Researcher: The target is the disease resistance R13L4/SHOC-2-like LRR domain-containing protein from Nelumbo nucifera.

Target sequence: MPKLVGLPEELADLNSLQELQIQQCPNLSSLPEGMQCLTELQTLQIADCPELHSLEGIRGMNRLTKLSTLCIEYCTGLHSLEGIGGLISLENLEVNHVPMLVGLPEELGCLKSLRQLLIWWCPNVSSLPDGMQHLTELQNLQIMQCPQLEERCSINTGEDWAKISHVPDIHIWLCY

Starting minibinder: RNFFRRIREAIGLQPIIYLRAPDGEALLLTDPDGRQYAIDLDTGESTSDMSEDDVREILRIYRQ

A model of the two together, with the target as the first chain:
């Protein structure tokens, strides 16, 4: 068995794959190029992969037109979501316990199919991108335990409120 | 999410990759030494060094 520094190249042979969950892979430092061959993929979850510092390989996944759900959790070394705008069919995005993430990229506004955005336990995210105002299909926005965003998104008074005021279901809170 | 934790608690192997396709589901796991194991969740077919008790327990948890 190849080591999980990158996922095995044999993933390309699993072209009917609909769901992939990757968890606790300490040597995963980039998304493997073979993932762009997973044209039936609907759901990708990546959790507890501390050496994943960026989503560099995600730019090759713009061919994944069925990919509707991306969940990134407990990736403690991840500092950027740059490249995410290529996943134009994405409907659900969850970013949870990503403590080094300092911002969301402007290209987030390219996700025109996005219906649900969950940002949980990302305390260093300091603002929302202007592109959020272009997410007209977004139905549910949850921001939990993100104190800087909680302040920035205060209803009617926050500097970022105008970027999200079109969203029907907004829940922003801190758990004490 | 809970599936990975329940497996680890029950048999001591750490699940690392879950795969789903129209023809079935599979799970890859590691032990503390880094040895890897695979199981087909529909048929119970597994790598040869995986114990029958572990296979049975994984399938019991999967079917819940």
């Amino acid at each position: 068995m190849p080591k999980l520094v990158g996922l095995p190249e044999e993933l390309a042979d699993l072209n009917s794959l609909q769901e992939l969950q990757i968890q606790q892979c300490p040597n995963l430092s980039s998304l493997p190029e073979g993932m762009q061959c997973l044209t039936e993929l609907q759901t990708l979850q990546i959790a507890d992969c501390p050496e994943l510092h960026s989503l560099e390989g995600i730019r090759g996944m713009n061919r994944l037109t069925k990919l509707s759900t991306l969940c990134i959790e407990y990736c403690t070394g991840l500092h950027s979501l740059e490249g995410i705008g290529g996943l134009i069919s994405l409907e659900n995005l969850e970013v949870n316990h990503v403590p080094m993430l300092v911002g969301l990229p402007e290209e987030l506004g390219c996700l025109k199919s996005l219906r649900q955005l969950l940002i949980w336990w990302c305390p260093n995210v300091s603002s929302l991108p202007d592109g959020m105002q272009h997410l007209t299909e977004l139905q549910n926005l949850q921001i939990m335990q993100c104190p800087q965003l909680e302040e920035r998104c205060s209803i009617n008074t926050g500097e970022d409120w105008a970027k999200i005021s079109h969203v029907p279901d907004i829940h922003i809170w801190l758990c004490y | 999410r809970n599936f990975f934790r329940r497996i680890r608690e029950a048999i001591g192997l750490q699940p690392i990759i879950y795969l789903r396709a129209p023809d079935g589901e599979a799970l890859l796991l590691t032990d503390p030494d880094g040895r890897q194991y695979a199981i087909d969740l529909d048929t119970g077919e597994s790598t040869s060094d995986m114990s029958e008790d572990d296979v049975r327990e994984i399938l019991r948890i999967y079917r819940q």

Modeller: Every structure and binding outcome here is computed rather than measured.

Researcher: The first variant swaps the binder's R to I at position 20 and Q to H at 36. R20, on the first strand, pairs its backbone with target Q18 and E19, and makes a salt bridge to E19. Q36, on the third strand, grazes target P2 and L4. Does this weaken or strengthen the association?

Modeller: It is predicted to weaken it greatly, leaving no reliable bound structure. Isoleucine cannot form the salt bridge, a plausible cause, though H36 may contribute.

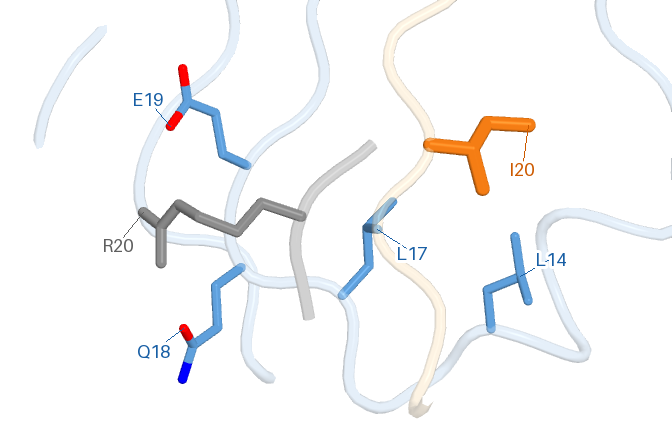
R to I at position 20 near target Q18 and E19, overlaid on the earlier pose, with the old side chain gray, the new one orange and target residues blue. Each close-up shows one of several predicted models, with close polar atoms joined by dashes; some don't hold up in repeat predictions, and the text doesn't count them.

Researcher: Next are Q to P at position 14, I to N at 16 and Y to H at 18. Q14 hydrogen-bonds to target Q24. I16 pairs with target Q23 and touches C25, while Y18 pairs with Q21 and lies against E19 and Q21. Should we expect improvement?

Modeller: No, expect a steep decline, with no dependable placement. Proline cannot donate Q14's hydrogen bond, and the other swaps reduce nonpolar surface, so any could be responsible.

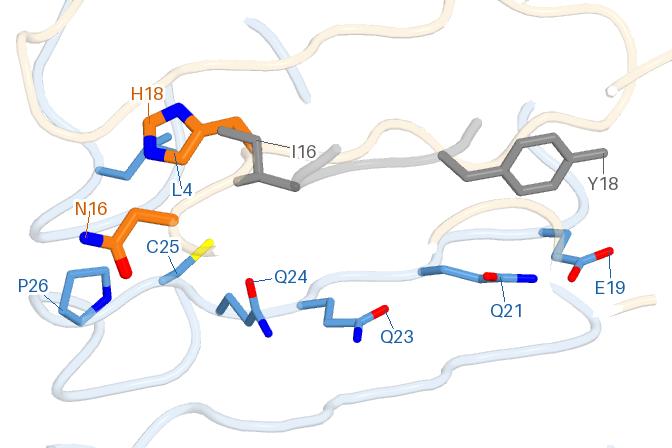
I to N at position 16 and Y to H at 18, overlaid on the earlier pose beside target E19, Q21, Q23 and C25.

Researcher: Would I to P at position 16 and Y to F at 18, where the binder pairs with target Q23 and Q21, tighten or loosen the grip?

Modeller: Loosen it sharply, in the prediction, and the docking becomes uncertain. Proline is the likelier culprit, since it lacks the backbone NH used in strand pairing and distorts strands.

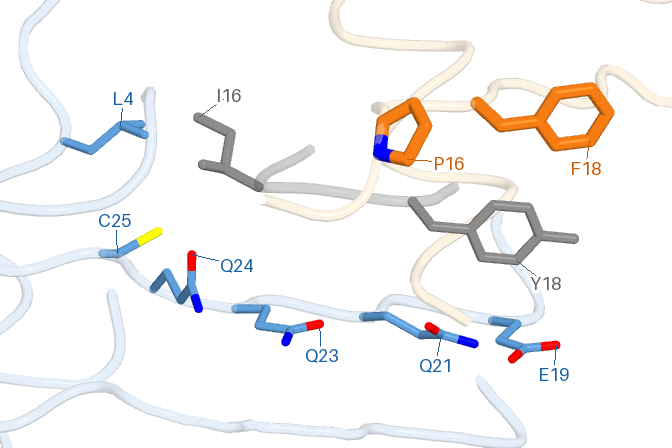
I to P at position 16 and Y to F at 18, overlaid on the earlier pose beside target Q21, Q23 and C25.

Researcher: What happens to affinity with I to E at position 16, A to F at 21 and T to V at 30? I16 meets target Q23 and C25, A21 touches target L17, and T30, on the second strand, has no steady target contact.

Modeller: Predicted affinity rises, and this becomes the running best. E16 keeps the same contacts, V30 stays uninvolved, and F21 reaches target L14 as well as L17. The ring covering those leucines is a plausible source of the gain, though no swap is isolated.

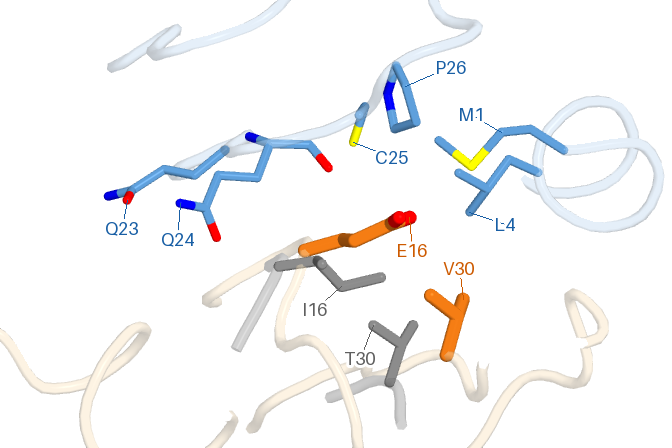
I to E at position 16 and T to V at 30, with target Q23, Q24 and C25.

Researcher: From there, take E to L at position 16, beside target Q23 and C25, and R to D at 20, opposite target E19. Is the association weaker or stronger?

Modeller: Much weaker, as modelled, with no trustworthy complex. Aspartate would put a negative charge beside E19, probably replacing attraction with repulsion. Leucine's share is unclear.

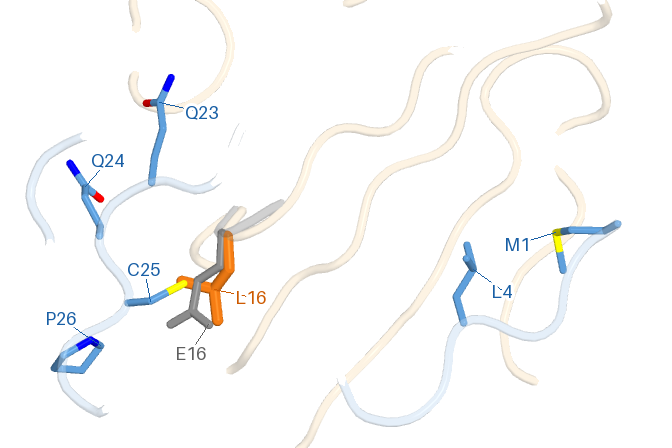
E to L at position 16, near target Q23 and C25.

Researcher: Should R to L at position 20 and Q to L at 36 improve the binder? R20 has its salt bridge, and in the running best Q36 rests on target L4.

Modeller: No, expect a large decline, without a settled binding mode. Leucine is a poor partner for the polar target residues Q18 and E19, although both swaps remove polar groups.

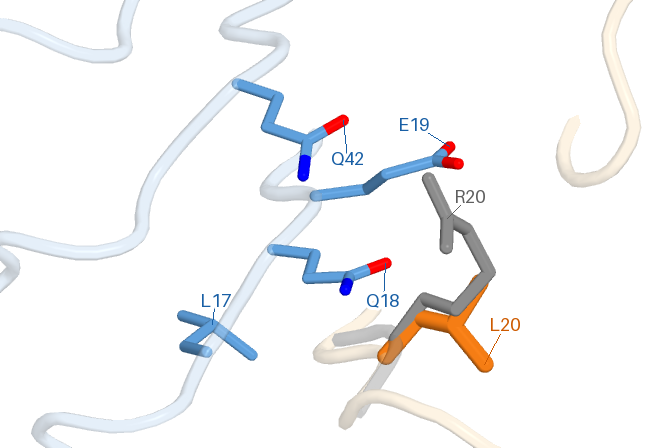
R to L at position 20, near target Q18 and E19.

Researcher: Would L to I at position 19 and G to V at 34 tighten or loosen the grip? L19 leans on target L17, and G34, on the third strand, skims target K3.

Modeller: The computed grip loosens greatly, and no clear pose emerges. The old contacts don't explain so large a loss. Isoleucine's branching might fit poorly, or valine might strain a backbone shape that glycine allows.

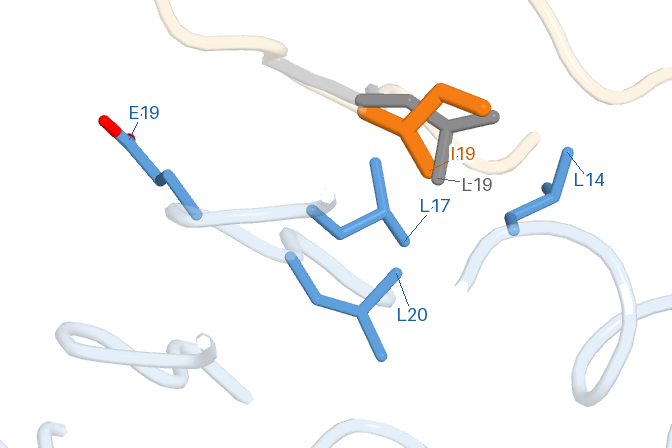
L to I at position 19, near target L14, L17 and L20.

Researcher: What happens to affinity with I to T at position 17 and R to K at 20? I17 sits against target L7, while R20 both salt-bridges to target E19 and has a further hydrogen bond to Q18.

Modeller: Predicted affinity falls. T17 only brushes target L7, L20 and Q21. K20 keeps the backbone pairing and touches E19, but loses the salt bridge and the extra hydrogen bond. Positive charge alone may not replace arginine's longer, forked side chain, and threonine probably covers L7 less well.

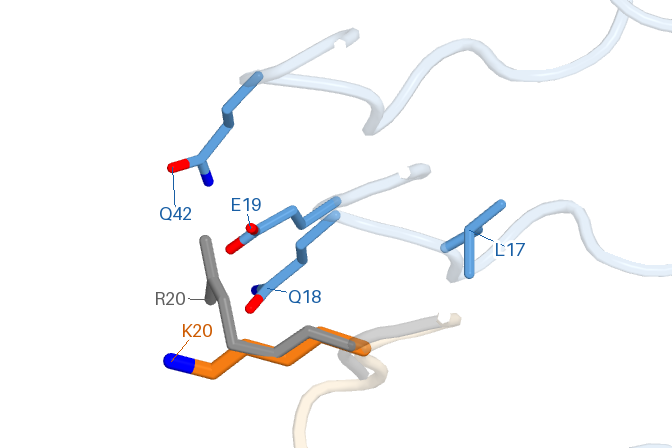
R to K at position 20, near target Q18 and E19.

Researcher: Consider I to M at position 17, R to M at 20 and Q to V at 36, where the old residues touch target L7, E19 and L4 respectively. Does that weaken or strengthen binding?

Modeller: It should weaken it severely, as the binder finds no convincing position. Methionine at 20 offers length without charge or hydrogen-bond donors in its side chain, a likely liability, though the other swaps could matter too.

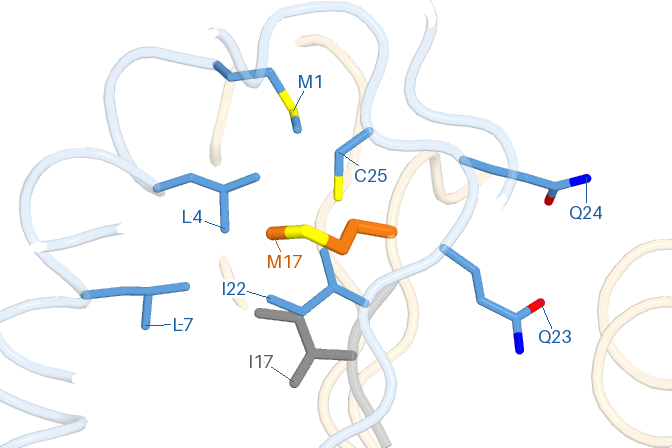
I to M at position 17, overlaid on the earlier pose near target L7 and I22.

Researcher: If we introduce Y to L at position 18 and R to I at 20, should we expect improvement? Both old side chains lie against target E19, and Y18 also covers Q21.

Modeller: No, expect a major decline and an unresolved pose. Losing both the ring and the salt bridge probably leaves this stretch of strand with little side-chain support.

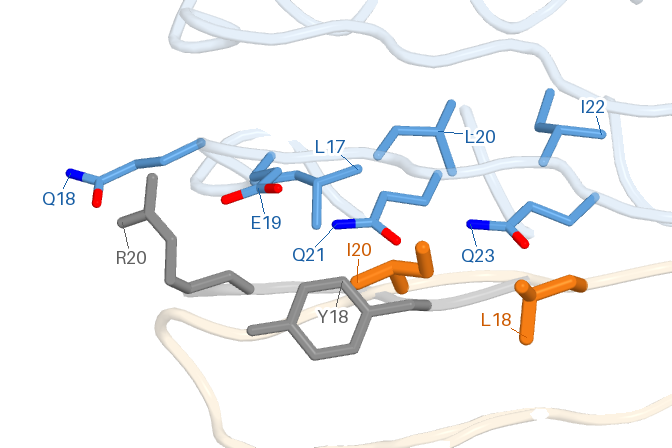
Y to L at position 18 and R to I at 20, overlaid on the earlier pose beside target Q18, E19 and Q21.

Researcher: Would Q to R at position 14 and Y to F at 18 tighten or loosen the grip? Q14 hydrogen-bonds to target Q24, and Y18 touches target E19 and Q21.

Modeller: It is predicted to tighten it, and both swaps join the running best. R14 hydrogen-bonds to the backbone of target Q24, and binder R8 gains a hydrogen bond to Q24 too. F18 loses the E19 contact but still pairs with and covers Q21. The new bonds may explain the gain, and tyrosine's hydroxyl appears dispensable. That also points to proline as the trouble in the earlier F18 variant.

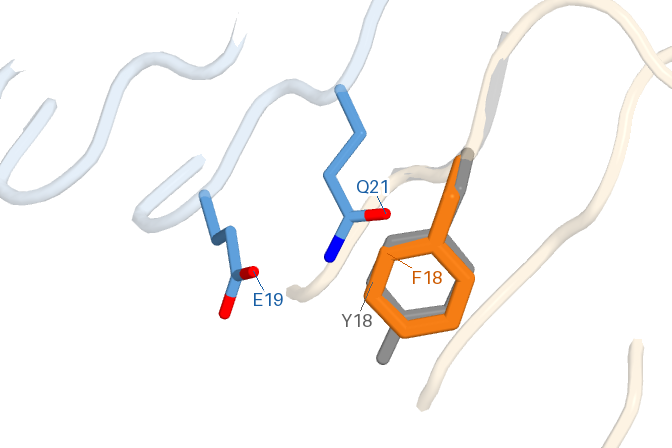
Y to F at position 18, beside target E19 and Q21.

Researcher: What happens to affinity with F to Q at position 18 and Q to L at 36? F18 covers target Q21, and Q36 now just grazes target L4.

Modeller: Modelled affinity falls a long way. Q18 in the binder keeps its backbone bond to target Q21 but no longer nestles against it, and L36 merely brushes target P8. Backbone pairing seems insufficient without the ring, though L36 may share the blame.

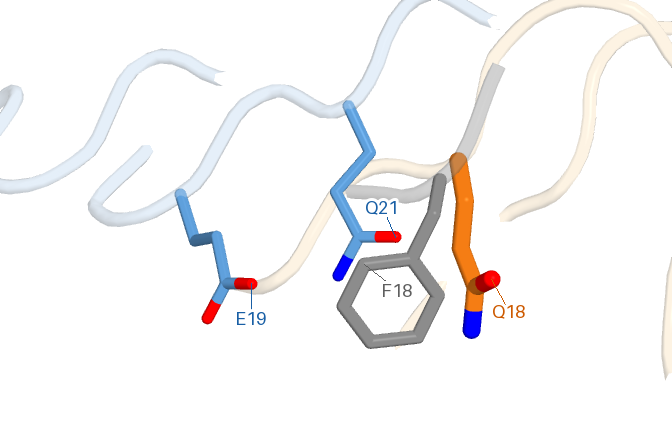
F to Q at position 18, beside target E19 and Q21.

Researcher: Now E to R at position 16, L to K at 19 and F to W at 21. E16 meets target Q23 and C25, while L19 and F21 both contact target L14 and L17. Weaker or stronger?

Modeller: Far weaker, by prediction, with no credible docking. Lysine would bring a charge into a leucine patch, which is usually costly. Tryptophan's bulk or the charge reversal at 16 could add to that.

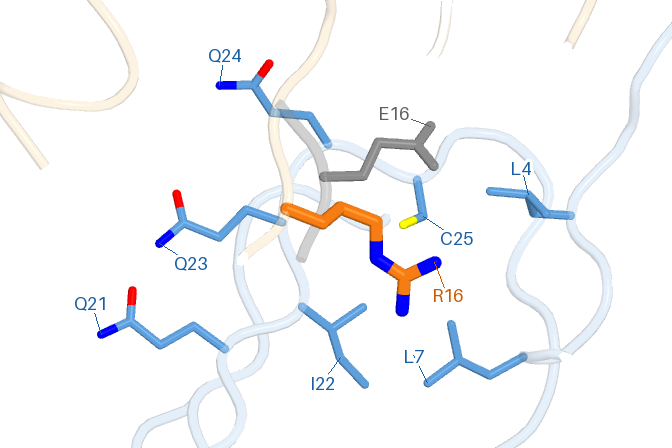
E to R at position 16, overlaid on the earlier pose near target Q23 and C25.

Researcher: Should E to M at position 16 and I to Y at 17 improve the binder? E16 still meets target Q23 and C25, and I17 touches target L7.

Modeller: Yes, improvement is expected, making this the running best. M16 keeps the same contacts, and Y17 spans target L7 and I22. Binder R14 now rests on target Q24, P15 makes a backbone hydrogen bond to Q24, and L19 reaches target L20. The larger ring may fill the nonpolar surface and seat the strand better, but M16 could also help.

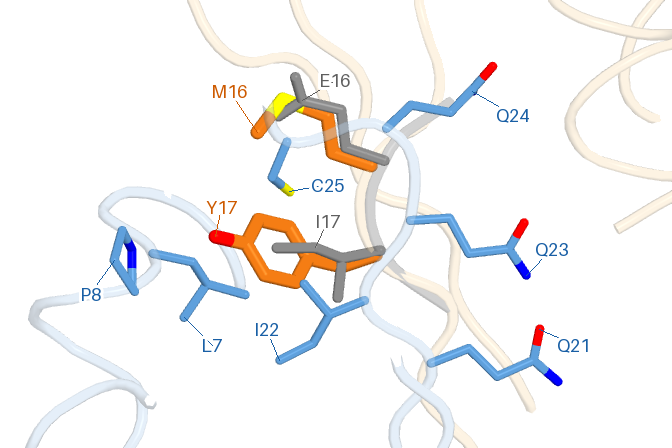
E to M at position 16 and I to Y at 17, near target L7, I22, Q23 and C25.

Researcher: Would F to V at position 4, Y to Q at 17 and L to F at 19 tighten or loosen the grip? F4, in the first helix, lies on target Q23. Y17 covers target L7 and I22, and L19 touches L17 and L20.

Modeller: The prediction loosens it drastically and gives no firm pose. Two rings that touch the target disappear, and phenylalanine may crowd position 19. Their effects can't be separated.

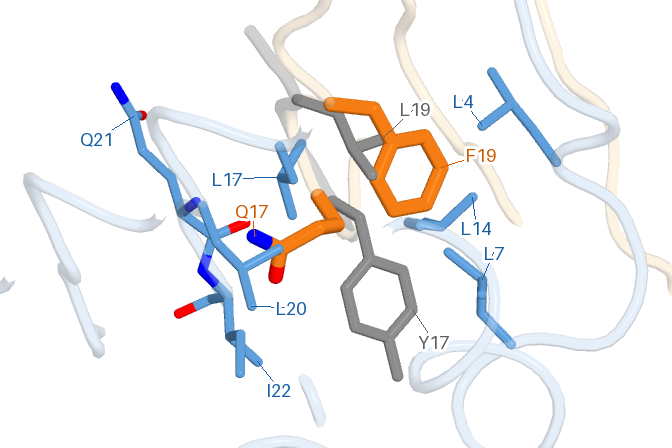
Y to Q at position 17 and L to F at 19, overlaid on the earlier pose near target L7, L17, L20 and I22.

Researcher: What happens to affinity with P to L at position 15, L to A at 19 and R to E at 20? P15 bonds to target Q24, L19 touches target L17 and L20, and R20 salt-bridges to target E19.

Modeller: Computed affinity drops steeply, and the placement is unreliable. Glutamate probably repels E19, alanine would leave a gap beside the leucines, and losing proline may relax the local backbone.

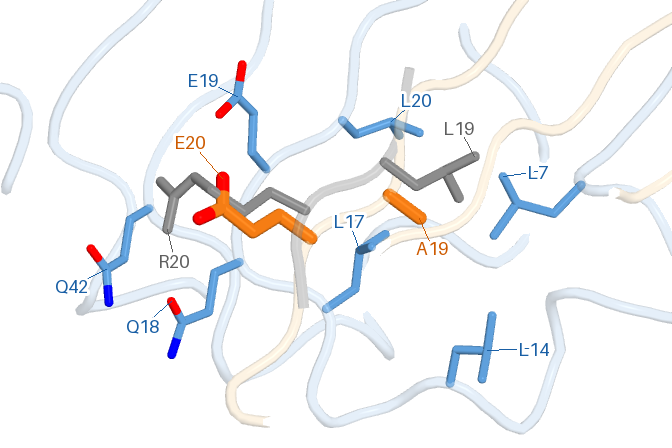
L to A at position 19 and R to E at 20, near target L17, E19 and L20.

Researcher: Which design is best overall, and what does this target want?

Modeller: The best carries R14, M16, Y17, F18, F21 and V30. It is predicted to bind far better than the start, with a confidently modelled interface.

Final sequence: RNFFRRIREAIGLRPMYFLRFPDGEALLLVDPDGRQYAIDLDTGESTSDMSEDDVREILRIYRQ

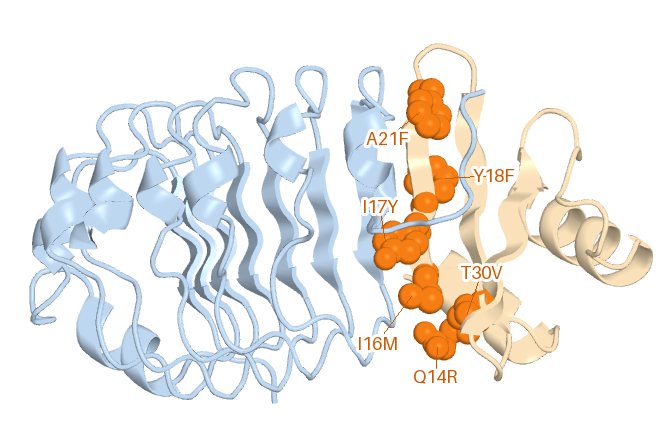
The final complex, with the target pale blue, the binder pale orange and side chains that differ from the start as orange spheres.

Modeller: The predictions favor a binder strand whose positions 16, 18 and 20 pair with the target's backbone from Q18 to Q23. They favor arginine at 20 against target E19, since every variant replacing it fares worse, though always alongside other swaps. Position 18 suits an aromatic ring over target Q21. Position 16 accepts isoleucine, glutamate or methionine, and arginine at 14 can bond to target Q24.

Along the target's nonpolar surface, they favor tyrosine at 17 against L7 and I22, leucine at 19 against L17 and L20, and phenylalanine at 21, which finally touches M1, P2, L4, L14 and L17. Glutamine at 36 seems worth keeping, as it ends up hydrogen-bonded to the backbone of target G6 and L7. They disfavor proline at 16, acidic or nonpolar residues at 20, and small or charged side chains facing the target's leucines.